The target was a bifunctional inhibitor/plant lipid transfer protein/seed storage helical domain-containing protein from Saliceae, possibly just one domain of it: MARIVGFLILAISAQAMAKFDVDPHQCQVIFDNFPYCMDFLIGSNDWPSSQCCQRVYDFNALAEHGMGPRAICECIEIIIRTIPMKLRADRISDLPVRCNTHLSFPISEYMDCSSIN

The starting binder was a nanobody, numbered here sequentially along its chain: QVQLQESGGGLVQAGGSLRLSCAASGHTSDLYEMGWFRQAPGKEREFVGAILWRLGYASYADSVKDRFTISRDNAKNTVYLEMNNLKPEDTAVYYCAAAVRHVKSISPPGEYDYWGQGTQVTVSS

Folding the sequences together gives this model.
Amino acid sequence: MARIVGFLILAISAQAMAKFDVDPHQCQVIFDNFPYCMDFLIGSNDWPSSQCCQRVYDFNALAEHGMGPRAICECIEIIIRTIPMKLRADRISDLPVRCNTHLSFPISEYMDCSSIN
Amino acid sequence: QVQLQESGGGLVQAGGSLRLSCAASGHTSDLYEMGWFRQAPGKEREFVGAILWRLGYASYADSVKDRFTISRDNAKNTVYLEMNNLKPEDTAVYYCAAAVRHVKSISPPGEYDYWGQGTQVTVSS
Repeated sequence: MARIVGFLILAISAQAMAKFDVDPHQCQVIFDNFPYCMDFLIGSNDWPSSQCCQRVYDFNALAEHGMGPRAICECIEIIIRTIPMKLRADRISDLPVRCNTHLSFPISEYMDCSSIN
Repeated sequence: QVQLQESGGGLVQAGGSLRLSCAASGHTSDLYEMGWFRQAPGKEREFVGAILWRLGYASYADSVKDRFTISRDNAKNTVYLEMNNLKPEDTAVYYCAAAVRHVKSISPPGEYDYWGQGTQVTVSS
């Protein structure tokens, strides 16, 4: 899952990437790691794996003193736009609760990162 | 408990290069982030850079970002600081720091639980 998602995203045209501020090479860390949470977020598993929860912690750190929340948001939006799987809003709300943490980065069923500073 | 051991410090002429290592031992299974700090005599300890352990994403202080590179070797539980184009103002004791985080643990990013003893870097003009 994670490796296949990363390869598919790298096939995105330069034209599609022009709408985003983030350099697509900066997204590689998100592309490689966000998919660990996809099984939970699309409803295939009832609980986030320990690997997923570890990535939530890492993405919080990236948002707070690394890439920043807008860059992470744009990388996730690219994933959502290119993959035929839909995130469930109830699973997005449950993710921080089930991982016993918070979210410092934006994620929603329909990402629009243009309003994030 | 985690123990950190820095190595690789020494004397180098301005414009030269040096590579520091920091080996972590003990209960390292939940390594989360490793950082480098430095302290010149009479000054406060200064952030140099950090790396997120699992992701391999490194960030740097503005004063060093074009000259220093942080990397890690997960198999050896070791982080490296490659310092290039060294300047006399880089002279300091360099400290390695580590944060560990269990999946159920919540703490602010950038806080470090464990510190090494430091290694002296001296850059002569």

The site lay on the target's helices, where hydrophobic V29, F59, A61, L62 and M67 mixed with polar or charged Q54, R55, D58, E64 and H65. The nanobody reached it through Y32 and E33 in CDR1, L52, R54, L55 and Y57 in CDR2, and R101 and P109 in CDR3. Both chains had a Y57, and all edits were to the binder. Every structure and binding effect described here was computed, not measured.

## Step 1: R54Y

Predicted affinity fell with R54Y, and the variant had no reliable pose. The binder's R54 had formed a salt bridge with target D58 and a hydrogen bond with target Q54. Tyrosine cannot supply that positive charge, which probably mattered more than relieving any repulsion from nearby target R55. The starting design remained the running best.

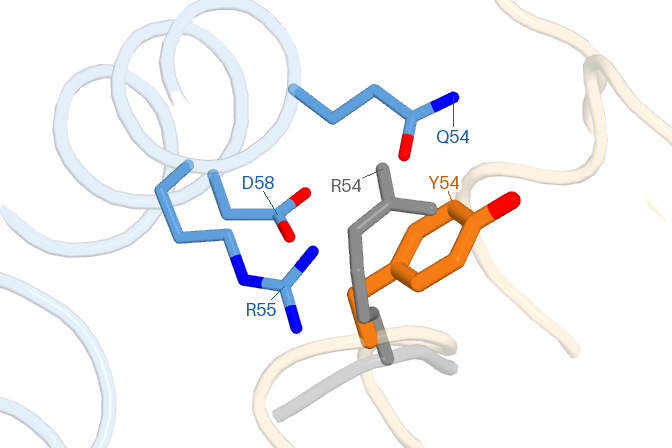
R54Y beside target Q54, R55 and D58, with the old side chain in gray, the new one in orange and target residues in blue. Only one of the repeated predictions is pictured each time, with dashes for its possible hydrogen bonds; some don't hold up in repeat predictions, and the text doesn't count them.

## Step 2: L52I and R101Y

Together, L52I and R101Y were predicted to strengthen binding. I52 kept leucine's packing against target A61 and L62 and also reached D58, while Y101 lay against target Y57, as arginine had. Elsewhere, binder S59 gained a hydrogen bond to the backbone of target H65, and binder R54 switched its hydrogen bond to the backbone of target Q54. A snugger hydrophobic fit may have helped, but neither edit was tested alone. Both entered the running best.

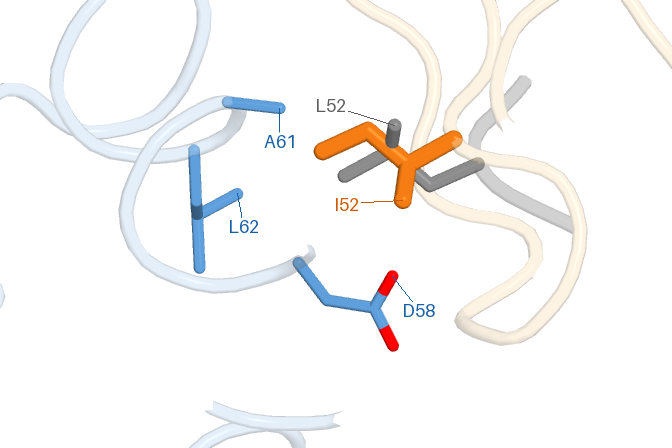
L52I with target D58, A61 and L62.

## Step 3: I52N

Predicted binding was much weaker with I52N, which left the docking uncertain. Asparagine is close to isoleucine in size, but its polar amide is costly to bury. Since leucine and isoleucine had both fitted against target A61 and L62, this spot seemed to need a hydrocarbon side chain. I52 stayed.

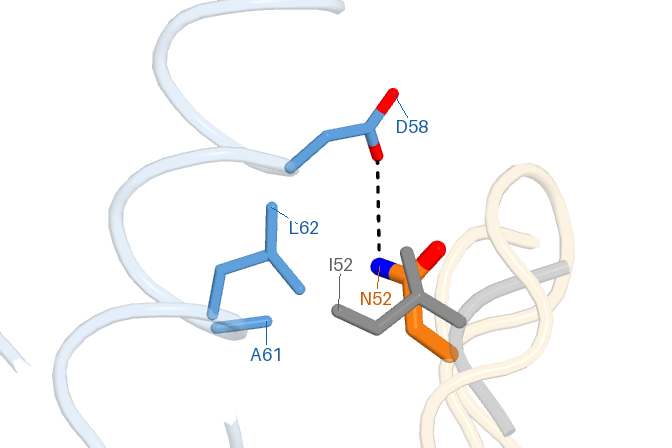
I52N with target D58, A61 and L62.

## Step 4: L55M and Y101W

Combining L55M with Y101W lowered predicted affinity sharply, and no trustworthy pose emerged. Binder L55 had nestled against target V29, D58 and L62, and Y101 against target Y57. Methionine is more flexible than leucine and tryptophan bulkier than tyrosine, so either could have spoiled the fit. Both edits were dropped.

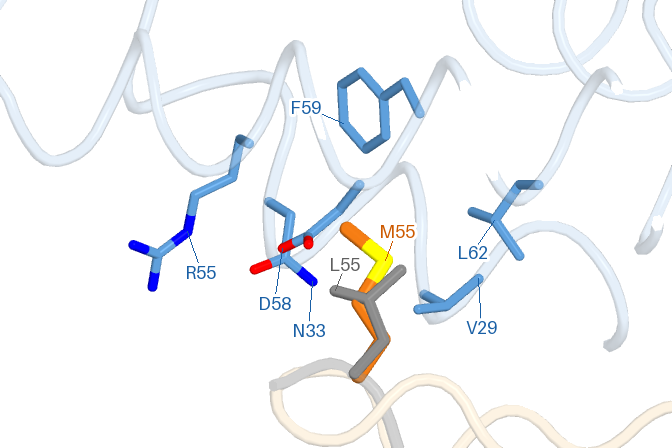
L55M among target V29, N33, D58, F59 and L62.

## Step 5: S59K and P109A

The pair S59K and P109A was predicted to weaken binding greatly, with no dependable placement on the target. Binder S59 had hydrogen-bonded to the backbone of target H65, and P109 had rested on target N60, A61 and E64. A long lysine might have crowded the interface, or alanine might have loosened CDR3. Their effects could not be separated, and neither was kept.

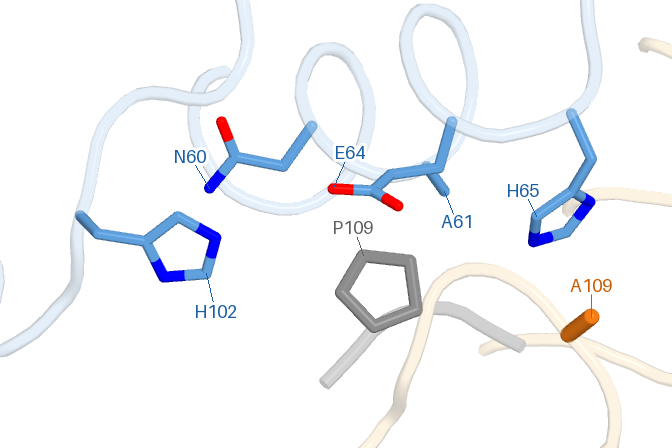
P109A near target N60, A61, E64 and H65, with the variant laid onto the earlier design's pose.

## Step 6: E33S

E33S brought a steep fall in predicted affinity and an unreliable pose. The binder's glutamate had both touched and hydrogen-bonded to target H65. Serine is uncharged and probably too short to reach that histidine, so E33 was retained.

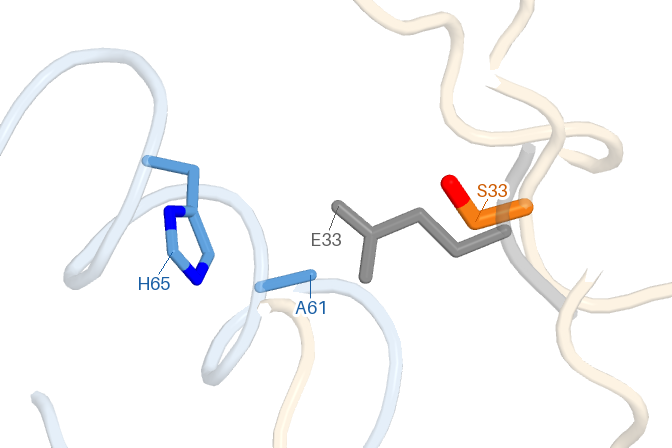
E33S near target A61 and H65.

## Step 7: S59P

With S59P, predicted binding was far weaker and the binder could not be placed with confidence. Proline lacks the hydroxyl that could bond to the backbone of target H65. It also restricts the binder's own backbone and may have distorted the strand leaving CDR2, so the lost bond need not have been the cause. Serine stayed.

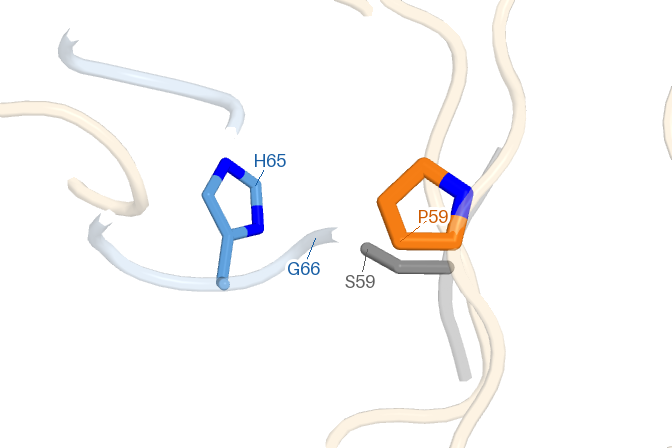
S59P near target H65 and G66.

## Step 8: E33P

Predicted affinity dropped heavily with E33P, again without a convincing pose. Like serine, proline offered no carboxylate for target H65, and its ring may also have strained CDR1. The running best was unchanged.

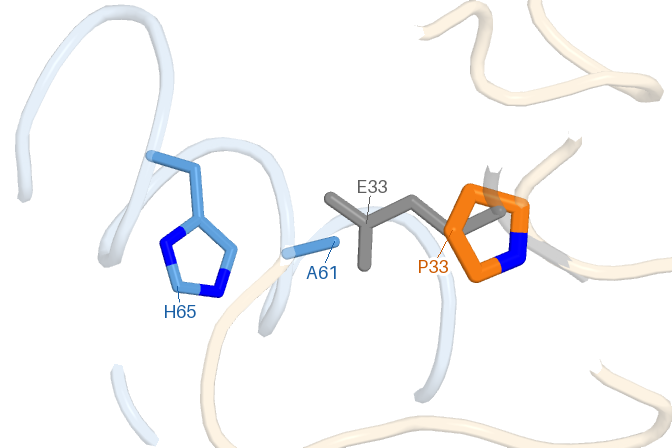
E33P near target A61 and H65.

## Step 9: Y112R

Y112R was predicted to weaken binding. Neither side chain at this CDR3 position touched the target consistently. Binder R54 and G110 lost hydrogen bonds to target Q54 and H65, respectively, although binder H102 gained one to target Y57. The effect was probably indirect, perhaps through the shape of the loop, and the edit was discarded.

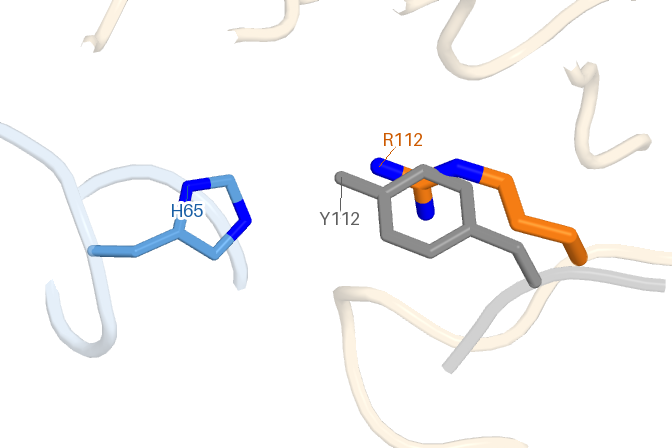
Y112R with target H65.

## Step 10: P108R

Predicted affinity rose substantially with P108R. Neither proline nor arginine made a steady contact with the target. Elsewhere, binder L55 regained its packing on target F59, binder I106 moved from target Y57 to H65, and binder Y101 and P109 lost contact with target Y57 and A61, respectively. Removing proline may have let CDR3 settle differently, but the contacts did not explain so large a gain. R108 joined the running best.

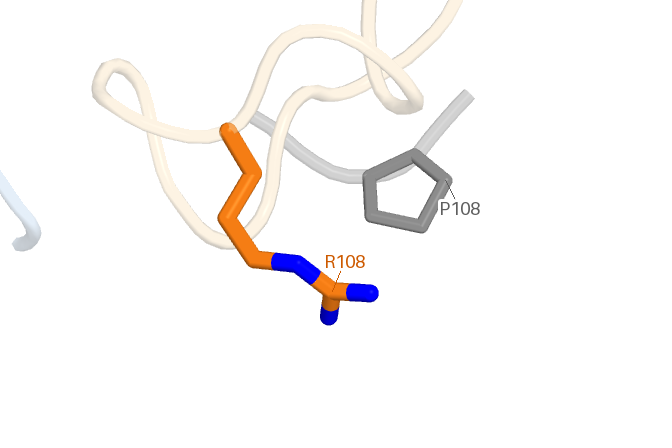
P108R, with the old binder laid onto the new pose and no target residue close enough to be drawn.

## Step 11: E33Q

E33Q made predicted binding weaker. Glutamine has nearly the shape of glutamate, yet it lost the hydrogen bond to target H65 and had no lasting target contact. New packing between binder H102 and target E64 did not compensate. This suggested that the carboxylate mattered as well as the reach, and E33 remained.

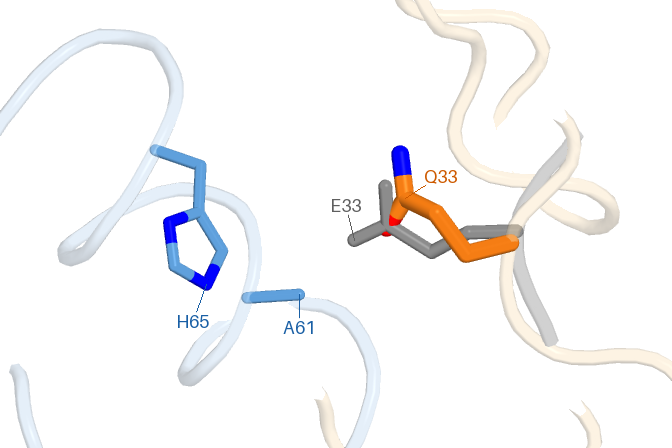
E33Q near target A61 and H65.

## Step 12: Y57T

Predicted affinity fell when the binder took on Y57T. Its tyrosine had spread across target L62, G66 and M67, whereas threonine reached only L62. The smaller side chain likely left part of this nonpolar patch uncovered, and it was not adopted.

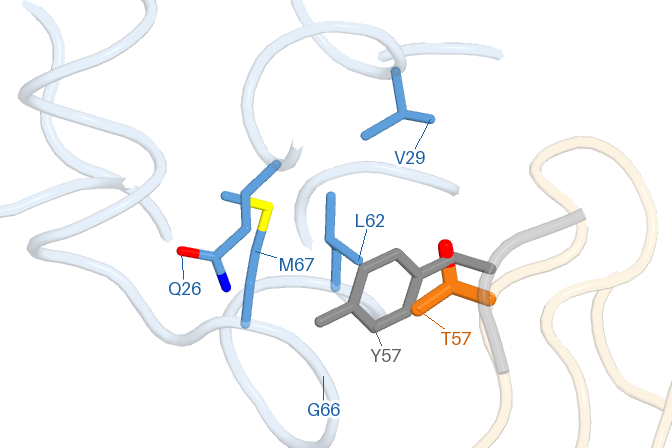
Y57T near target V29, L62, G66 and M67.

## Step 13: Y32W and E33G

Y32W and E33G together were predicted to weaken binding severely. Binder Y32 had leaned on target Y57, while W32 touched target A61 and hydrogen-bonded to D58. G33 lost the bond to target H65, and binder R54 stopped packing on target D58. Losing glutamate was a plausible cause given the other edits at 33, though tryptophan's share was unknown. Neither edit went forward.

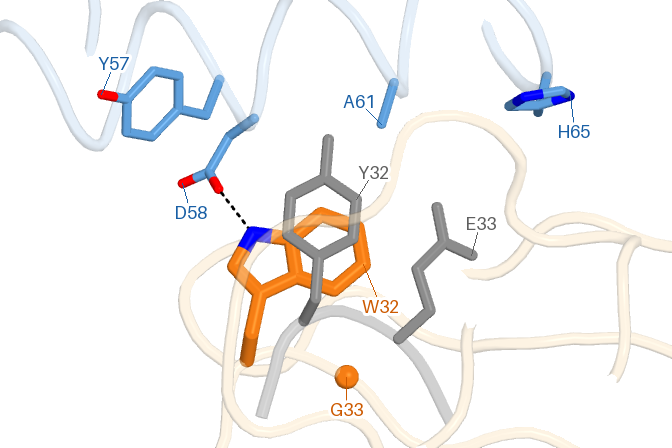
Y32W and E33G with target Y57, D58, A61 and H65.

## Step 14: Y57G

Y57G left predicted binding much weaker. Glycine only grazed target L62 and missed G66 and M67, and new contacts between binder H102 and target D58 did not offset this. From tyrosine to threonine to glycine, the predictions worsened as the side chain shrank, suggesting that coverage mattered here. The binder kept Y57.

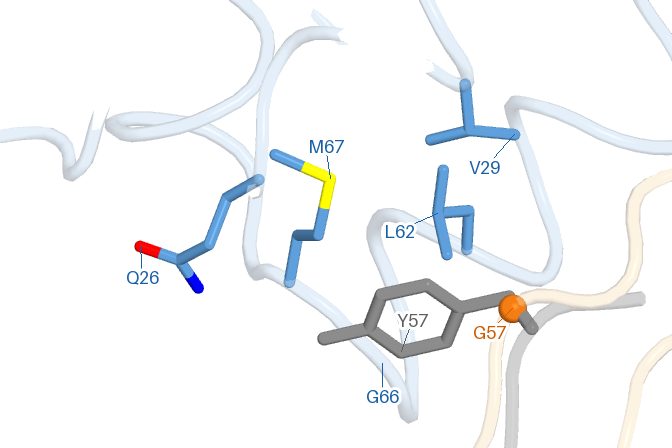
Y57G near target V29, L62, G66 and M67.

## Step 15: Y32K

Predicted binding was stronger with Y32K. Lysine packed on target Y57 as tyrosine had. Binder I52 now touched target H65, binder Y57 reached target V29, and binder H102 hydrogen-bonded to target D58, while binder S59 lost its bond to target H65. A positive charge near target D58 may have helped, but K32 formed no salt bridge, so the gain could have come from these surrounding adjustments. The edit was kept.

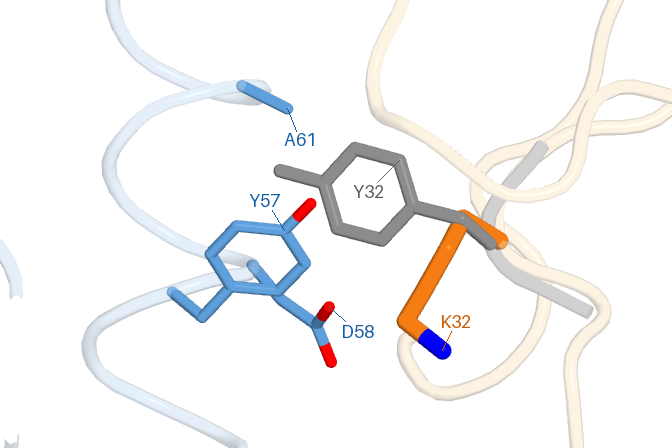
Y32K with target Y57, D58 and A61.

## The final design

The best design overall carried Y32K, L52I, R101Y and P108R: QVQLQESGGGLVQAGGSLRLSCAASGHTSDLKEMGWFRQAPGKEREFVGAIIWRLGYASYADSVKDRFTISRDNAKNTVYLEMNNLKPEDTAVYYCAAAVYHVKSISRPGEYDYWGQGTQVTVSS

Its predicted binding was much stronger than that of the start, and its interface was modelled with confidence. CDR2 covered the hydrophobic patch, while CDR3 met the target through H102, V103 and I106.

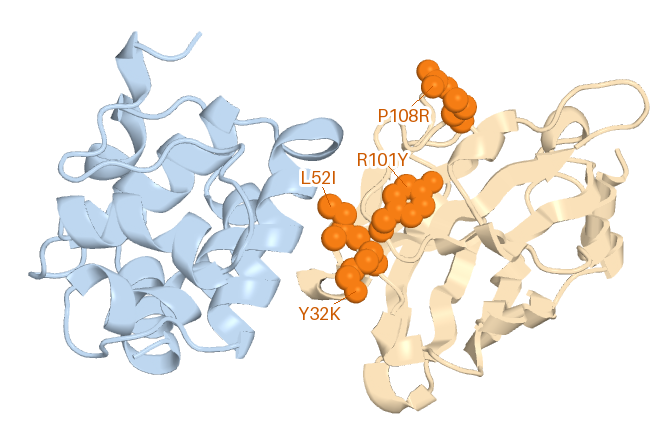
The whole final complex, with the target in pale blue, the binder in pale orange and side chains that differ from the start as orange spheres.

## What this target wants

The predictions favored a hydrophobic CDR2, with isoleucine at 52 against target A61 and L62, leucine at 55 against target V29, F59 and L62, and a large side chain such as tyrosine at 57 over target L62, G66 and M67. They also favored two charged anchors, binder R54 for target D58 and binder E33 for target H65. Lysine was preferred to tyrosine at binder position 32, and arginine to proline at 108, although R108 had no steady target contact.

The changes to avoid, by these predictions, were a polar residue at 52, a small one at 57, loss of either charged anchor, proline at 59 and arginine at 112. L55M, Y101W, S59K, P109A and Y32W fared badly only in pairs, so their individual effects remained open.